# A nanobody against a bacterial toxin

Our target is a bacterial toxin, or possibly one domain of it, with this sequence: MKVKYFDWNREKSVLLKKKRGVSFEELVNVIIEGGLLDIIDHPNKEKFSNQQVFVIEFDDYIYLIPFVEDKEKYFLKTLYPSRKMTKIYLIERRKK

Our binder is a nanobody, and it starts out as: QVKLEESGGGLVQAGGSLRLSCAASERIFILASIAWFRQAPGAEREFVAVINWAVGRTYYADSVKGRFTISRDNAKVTVYLQMNNLKREDTAVYFCAVTSSLTGYGRPEEYDYWGQGTQVTVSS

Predicted starting complex, target first:
């Protein structure tokens, strides 16, 4: 089966690690190891139509990675933690 | 190389139900999606439904929404299509297929591997 690869701007991954404590490399490993919870449309469709978002559980928190796709790869645009999605996916959906 | 085998087709009266199965020969890539397409004689292949393997997100063609349900069994590496309230226009050969595309799931060109097809015939 043809498998698309993950790609991203390397300098941005370094910057995100410094500013947000997590890199693209780390979250891609989490996806591969089963920490991907959902793939959703980008919530801001006016600015980011045709982008989707990986919803990833890492370290008991939700990280979001907006991405675009071509025939060879998933290109990661940025990453950020989300308090709102942490509440939805890790608290509300996991009823006690 | 992934091999896909469909089963569960047959003859059914209008209003009836069938469940199709698509068994994969080996583990599916985590971001892969598995879809059902159908093809009536003389027509192009038509998208029916898709499920993302890892997260279970689904999408349906408008013509089958509310009547068909796609699902998966990770342990058996199998995807199902539950078809309820079948209509004569649902008569076709149904194919399952695999893609790594997350946005192009409705286009047959995005699919790398296809099953052999299983015939569904809906009688009056």
């Amino acid at each position: 089966m043809k498998v698309k690869y993950f790609d991203w701007n390397r300098e941005k991954s370094v910057l995100l690690k410094k500013k947000r404590g997590v890199s693209f490399e780390e979250l891609v490993n989490v996806i591969i190891e089963g920490g991907l919870l959902d793939i959703i449309d980008h919530p801001n469709k006016e600015k980011f139509s045709n982008q989707q978002v990986f919803v990833i559980e890492f370290d008991d928190y939700i990280y979001l990675i907006p991405f675009v796709e071509d025939k060879e790869k998933y290109f990661l645009k940025t990453l950020y933690p989300s308090r709102k999605m942490t509440k939805i996916y890790l608290i509300e959906r996991r009823k006690k | 190389q992934v091999k896909l085998e469909e089963s569960g087709g047959g003859l059914v009266q209008a209003g009836g139900s069938l469940r199709l199965s698509c068994a994969a020969s080996e583990r599916i890539f985590i971001l892969a999606s598995i879809a059902w397409f159908r093809q009536a004689p003389g027509a192009e292949r038509e998208f029916v439904a898709v499920i993302n393997w890892a997260v279970g997100r689904t999408y349906y063609a408008d013509s089958v929404k509310g009547r068909f349900t796609i699902s998966r069994d990770n342990a058996k590496v199998t995807v199902y299509l539950q078809m309820n309230n079948l209509k004569r226009e649902d008569t076709a050969v149904y194919f399952c297929a695999v893609t790594s595309s997350l946005t192009g799931y409705g286009r047959p060109e995005e699919y790398d591997y296809w099953g052999q097809g299983t015939q569904v015939t809906v009688s009056s």

Residues are numbered sequentially along each chain, not by an antibody scheme. Every structure and binding change here is a computational prediction, not an observation.

The site is mostly strands, carrying the toxin's hydrophobic Phe6, Ile39, Phe54, Phe67 and Tyr74 and its acidic Asp38 and Glu69. It also takes in the toxin's N-terminal tail, Met1 to Lys4. All three of the nanobody's binding loops, CDR1, CDR2 and CDR3, make contact.

Replacements are always in the nanobody. Each variant is made from, and compared with, the best design so far, which we call the parent.

## Around the toxin's Glu69 and Asp38

The Ala54→Met + Ser101→Val variant's predicted affinity decreases sharply. In the parent, Ala54 only grazes toxin Leu36, and Ser101 grazes toxin Lys4 and Glu69. The variant has no reliable placement on the toxin, so we have no new contacts to inspect. Perhaps one of these positions lacks room for a larger side chain.

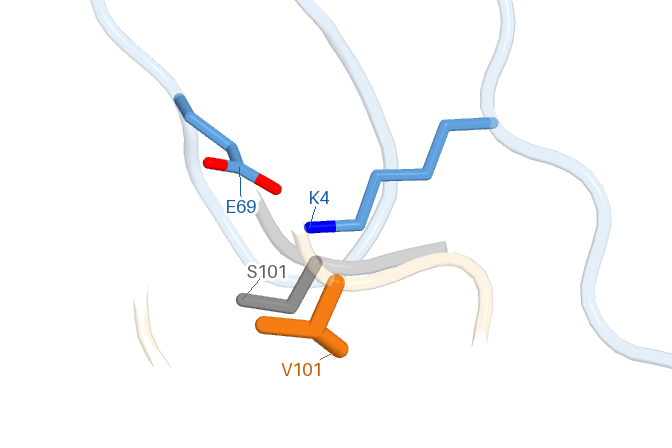
Ser101→Val beside toxin Lys4 and Glu69, with the old side chain gray, the new one orange and toxin residues blue. In every panel, a dashed line is a polar contact in that particular model; the discussion ignores those that don't recur across predictions.

Here is the call for Leu102→Gln + Thr103→Ile: predicted binding is down. Leu102 rests against toxin Ile39, Phe54, Phe67 and Tyr74, and glutamine keeps only Phe67 of that group. Isoleucine at 103 retains the backbone hydrogen bond to toxin Glu69 but has no hydroxyl for the side-chain one. Either loss could be responsible.

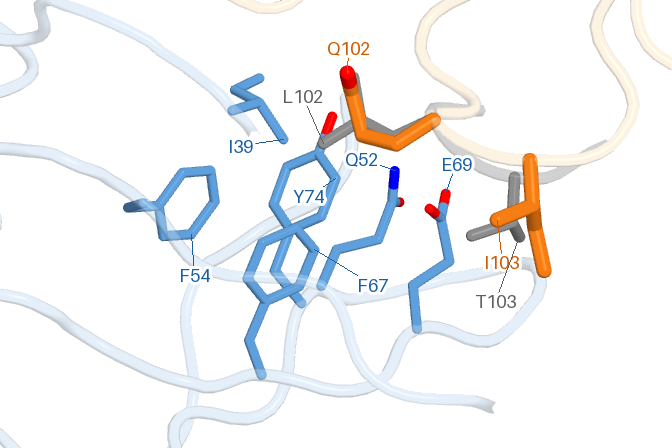
Leu102→Gln + Thr103→Ile among toxin Ile39, Phe54, Phe67, Glu69 and Tyr74.

Arg57→Gln + Ser101→Lys probably impairs binding severely, the model says. Arg57 forms a salt bridge with toxin Asp38 and a hydrogen bond to the backbone of toxin Ile39. Neutral glutamine cannot supply that bridge, and lysine puts a long, positive side chain near toxin Lys4. With no dependable complex, both remain suspects.

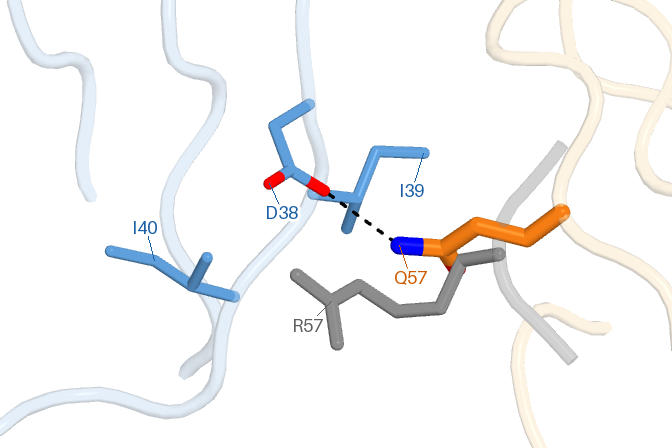
Arg57→Gln beside toxin Asp38, Ile39 and Ile40.

## The toxin's tail and the edges of the site

Phe29→Ser, placed in the parent, shifts predicted binding unfavorably. The phenylalanine ring lies against toxin Met1 and Val3, whereas serine hardly reaches Met1. This replacement comes alone, so we can reasonably infer that hydrophobic bulk here helps hold the tail.

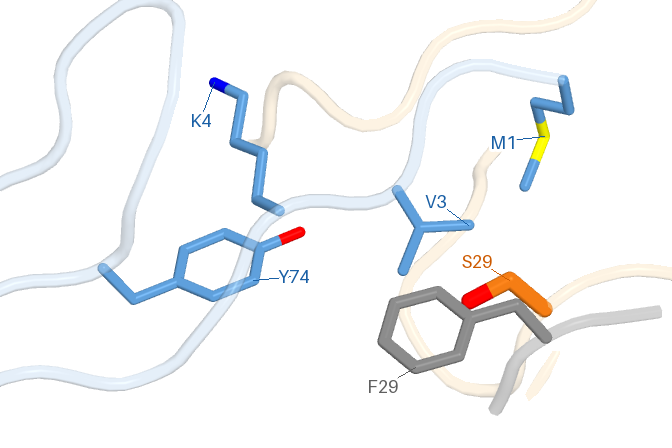
Phe29→Ser beside toxin Met1, Val3, Lys4 and Tyr74.

Predicted affinity after Ile30→Thr + Ser101→Asp: greatly reduced. Ile30 lightly brushes toxin Ile31, Ile32 and Gly34, and threonine is more polar. Aspartate at 101 might be repelled by toxin Glu69. The variant's position is too uncertain to check either idea.

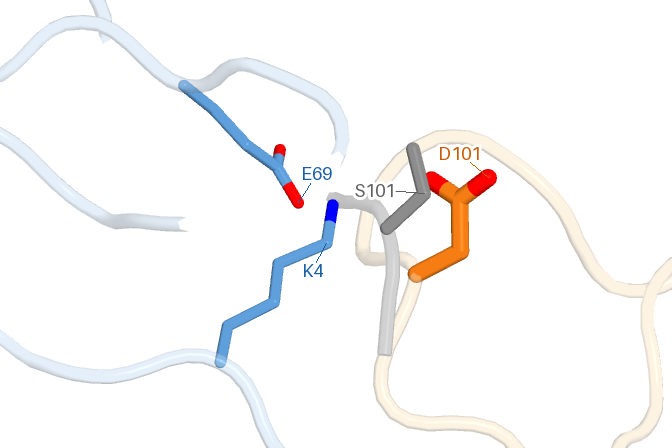
Ser101→Asp near toxin Lys4 and Glu69.

We try Arg57→Tyr + Tyr59→Phe, and modelled binding drops steeply. No convincing complex emerges. Tyr59, which only skims toxin Gln52, loses its hydroxyl, while position 57 again loses the charge that pairs with toxin Asp38. The charge seems the likelier cause, though it is not tested alone.

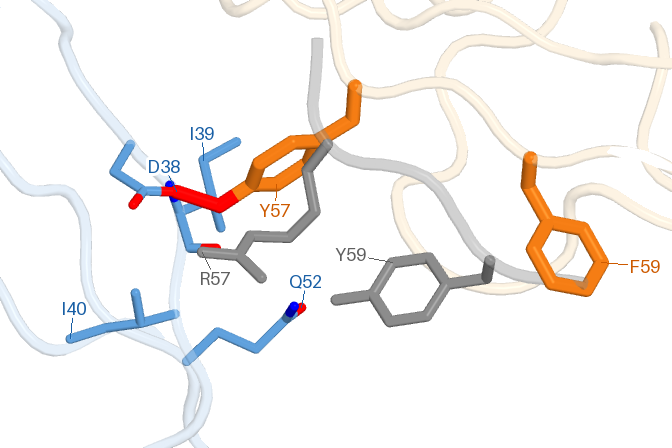
Arg57→Tyr + Tyr59→Phe with toxin Asp38, Ile39, Ile40 and Gln52.

The Ile34→Met + Ser100→Arg + Thr103→Ser + Asp112→Ala variant's computed affinity decreases. Arginine preserves Ser100's hydrogen bonds to toxin Lys2 and Tyr74 and adds packing along the tail. Ser103 keeps its bonds to toxin Glu69, and position 34 makes no steady contact either way.

But look at toxin Met1. It loses its packing with nanobody Ala32, its hydrogen bond from nanobody Tyr113 and its faint contact with position 112. Those losses may outweigh what arginine adds.

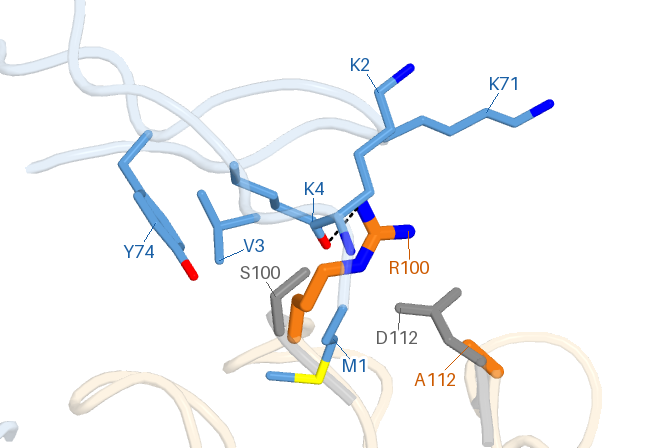
Ser100→Arg + Asp112→Ala beside toxin Met1 to Lys4 and Tyr74.

## Along the toxin's strands

The call for Leu31→Phe: predicted binding is down. Leucine nestles against toxin Phe6, Phe54 and Tyr74. Phenylalanine keeps Phe6 but trades the other rings for toxin Ile31 and Leu36. Both side chains are hydrophobic, so shape appears to matter here.

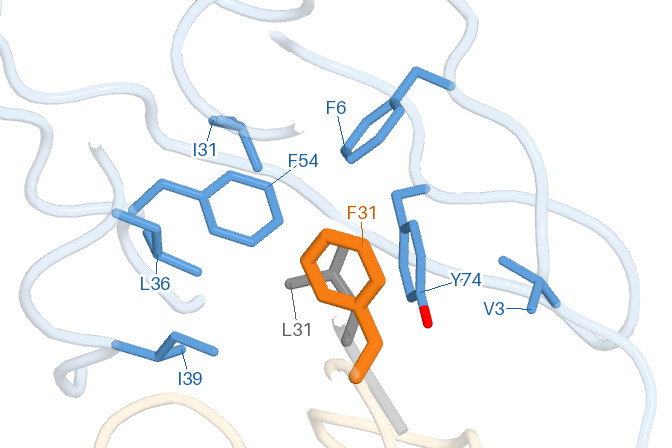
Leu31→Phe among toxin Phe6, Ile31, Leu36, Phe54 and Tyr74.

Val98→Gly + Ser100→Asn is expected to impair binding badly. Glycine removes the side chain that meets toxin Met1, and asparagine may disturb Ser100's hydrogen bonds to toxin Lys2 and Tyr74. We are reasoning from the parent, because the variant cannot be placed with confidence.

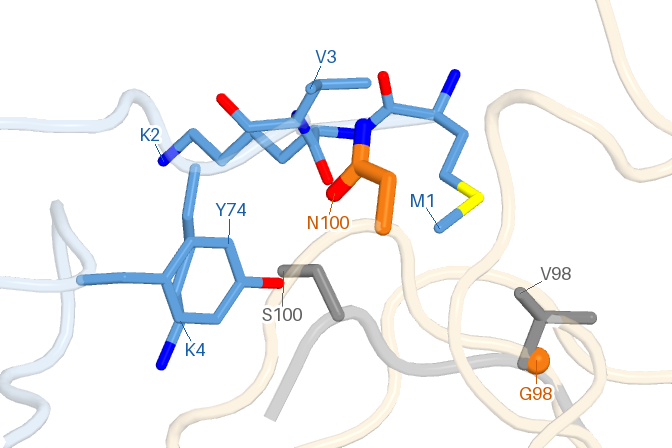
Val98→Gly + Ser100→Asn, laid onto the parent's pose, with toxin Met1 to Lys4 and Tyr74.

Val55→Phe, placed in the parent, shifts modelled binding very unfavorably. Valine fits against toxin Leu36, Leu37 and Asp38, and this replacement alone leaves no trustworthy complex. The ring is plausibly too big for the space.

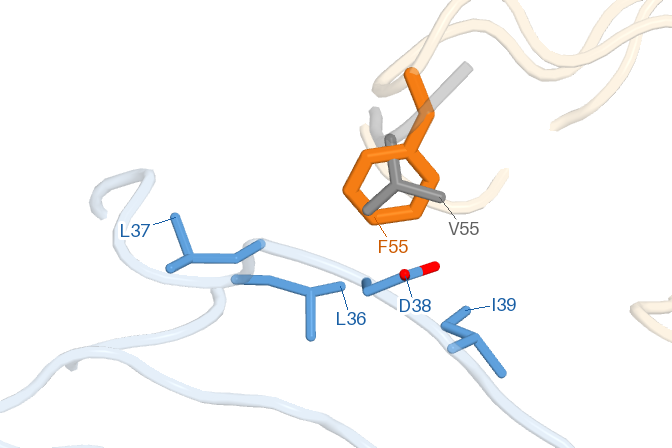
Val55→Phe beside toxin Leu36 to Ile39.

Computed affinity after Phe29→Pro + Ala54→Met + Arg57→Ile + Thr103→Tyr: greatly reduced. This removes the ring on the toxin's tail, the charge facing toxin Asp38 and the small hydroxyl side chain bonded to toxin Glu69. No clear binding arrangement survives, and we cannot divide the blame.

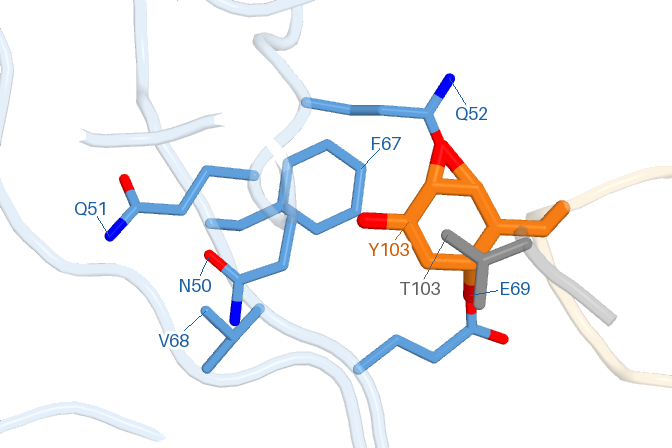
Thr103→Tyr near toxin Gln52, Phe67 and Glu69.

## CDR3, from the aromatic patch to the tail

We try Leu102→Ile + Thr103→Ser, and modelled binding rises. Ile102 touches the same toxin Ile39, Phe54, Phe67 and Tyr74 as leucine. Ser103 gives up packing against toxin Gln52, and all the pair's hydrogen bonds to toxin Glu69 remain. The contacts do not explain the gain, though a subtly better fit is possible. Both replacements carry forward into the new parent.

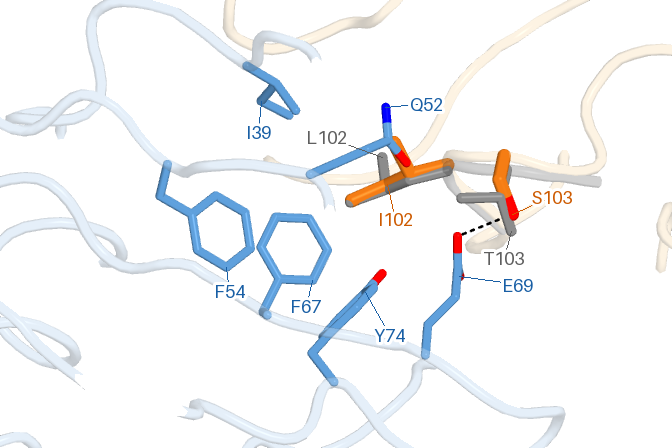
Leu102→Ile + Thr103→Ser among toxin Ile39, Gln52, Phe54, Phe67, Glu69 and Tyr74.

The Tyr113→Val variant's predicted affinity increases. Valine contacts toxin Met1, as tyrosine does, so watch its neighbor. Nanobody Asp112 now lies against that methionine and hydrogen-bonds to the backbone of toxin Lys2, while nanobody Phe29 lets go of the methionine. The smaller side chain may let the tail settle closer to CDR3. This variant becomes the parent.

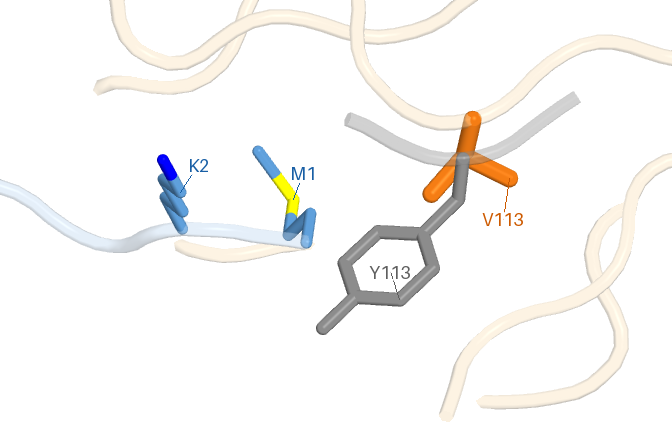
Tyr113→Val beside toxin Met1 and Lys2.

## CDR2 and the toxin's Leu36 to Ile39

Here is the call for Val55→Thr + Gly106→Asp: predicted binding is about flat. Threonine has nearly valine's shape and keeps its contacts with toxin Leu36, Leu37 and Asp38. Recall the phenylalanine here: size seems to matter more than polarity. Position 106 has no steady contact before or after, and the parent stays.

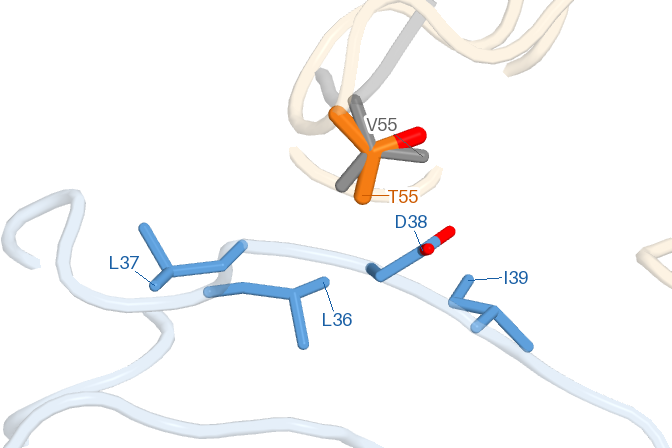
Val55→Thr beside toxin Leu36 to Ile39.

Ile28→Leu + Asn52→Gln + Ala54→Ser + Val55→Thr probably improves binding, according to the model. The longer glutamine turns a glancing contact with toxin Ile39 into packing, and Ser54 just reaches toxin Leu36. Thr55 keeps valine's contacts, while position 28 still has no steady partner. The glutamine's reach is a tempting explanation, but nothing isolates it. All four replacements join the parent.

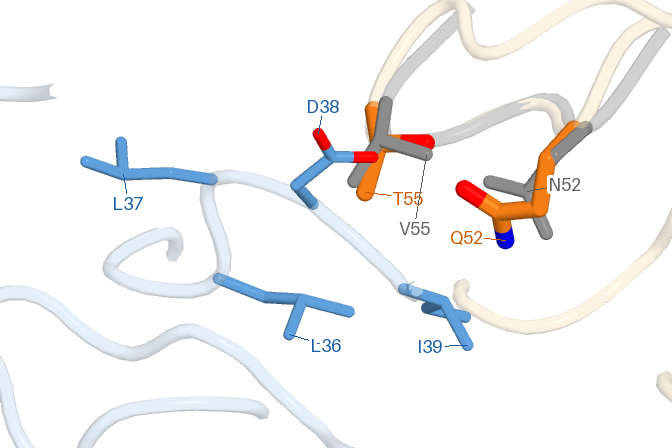
Asn52→Gln + Val55→Thr beside toxin Leu36 to Ile39.

## CDR1 and CDR3 around the toxin's Tyr74

Phe29→Gly + Ser100→His + Ser101→Asn + Asp112→Thr, placed in this parent, shifts predicted binding far downward. Glycine removes a ring that now rests on toxin Val3 and Tyr74. Ser100 and Asp112, both bonded to the backbone of toxin Lys2, change as well. The hold on the tail may fail, but there is no reliable structure to confirm it.

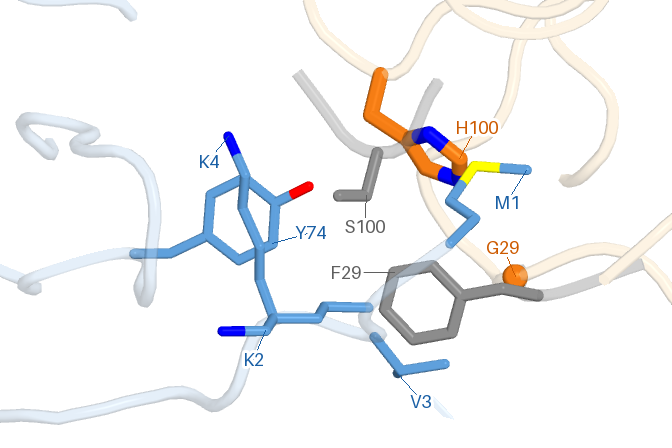
Phe29→Gly + Ser100→His with toxin Met1 to Lys4 and Tyr74.

Expected affinity after Leu31→Phe + Tyr59→Gln + Ser100→Thr + Asp112→Asn: greatly reduced. The variant finds no settled position. Leu31→Phe is already unfavorable alone in the starting design, and here both partners of toxin Lys2 also change, along with Tyr59, which skims toxin Ile39. Several modest disturbances may add up. We keep the parent.

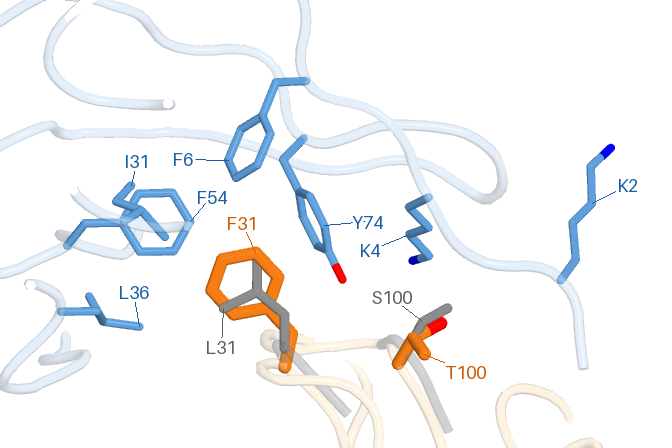
Leu31→Phe + Ser100→Thr with toxin Lys2, Phe6, Phe54 and Tyr74.

## The whole interface

The best design carries Ile28→Leu + Asn52→Gln + Ala54→Ser + Val55→Thr + Leu102→Ile + Thr103→Ser + Tyr113→Val. Its predicted binding is far better than the starting design's, and its interface is modelled with confidence.

Here is its sequence: QVKLEESGGGLVQAGGSLRLSCAASERLFILASIAWFRQAPGAEREFVAVIQWSTGRTYYADSVKGRFTISRDNAKVTVYLQMNNLKREDTAVYFCAVTSSISGYGRPEEYDVWGQGTQVTVSS

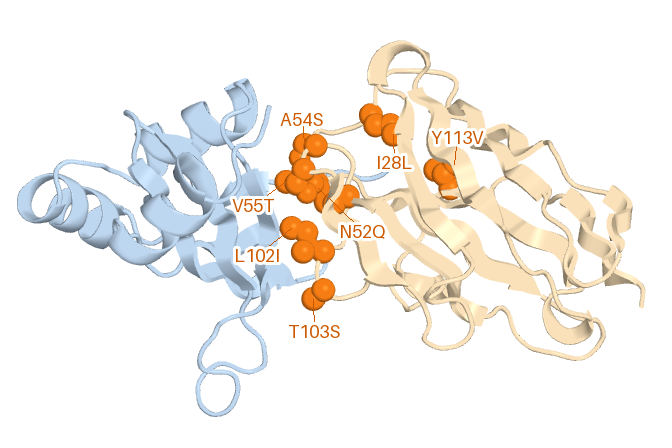
The final complex, with the toxin pale blue, the nanobody pale orange and side chains that differ from the start as orange spheres.

So what does this toxin want? At its aromatic patch, the predictions favor branched aliphatic side chains: leucine at nanobody position 31, and isoleucine or leucine at 102. For its acids, they favor arginine at 57 facing toxin Asp38, and a small hydroxyl side chain at 103 facing toxin Glu69.

Along toxin Leu36 to Ile39, they favor compact valine or threonine at 55, and possibly glutamine at 52. Around the tail, they favor phenylalanine at 29 and valine at 113, with nanobody Val98 retained for packing and Ser100 and Asp112 for hydrogen bonds.

The predictions argue most directly against phenylalanine at 31 or 55 and serine at 29. Enlarging nanobody Ser100 or Ser101, removing the charge at 57 or making 102 polar also looks risky, although that evidence comes only from combined replacements.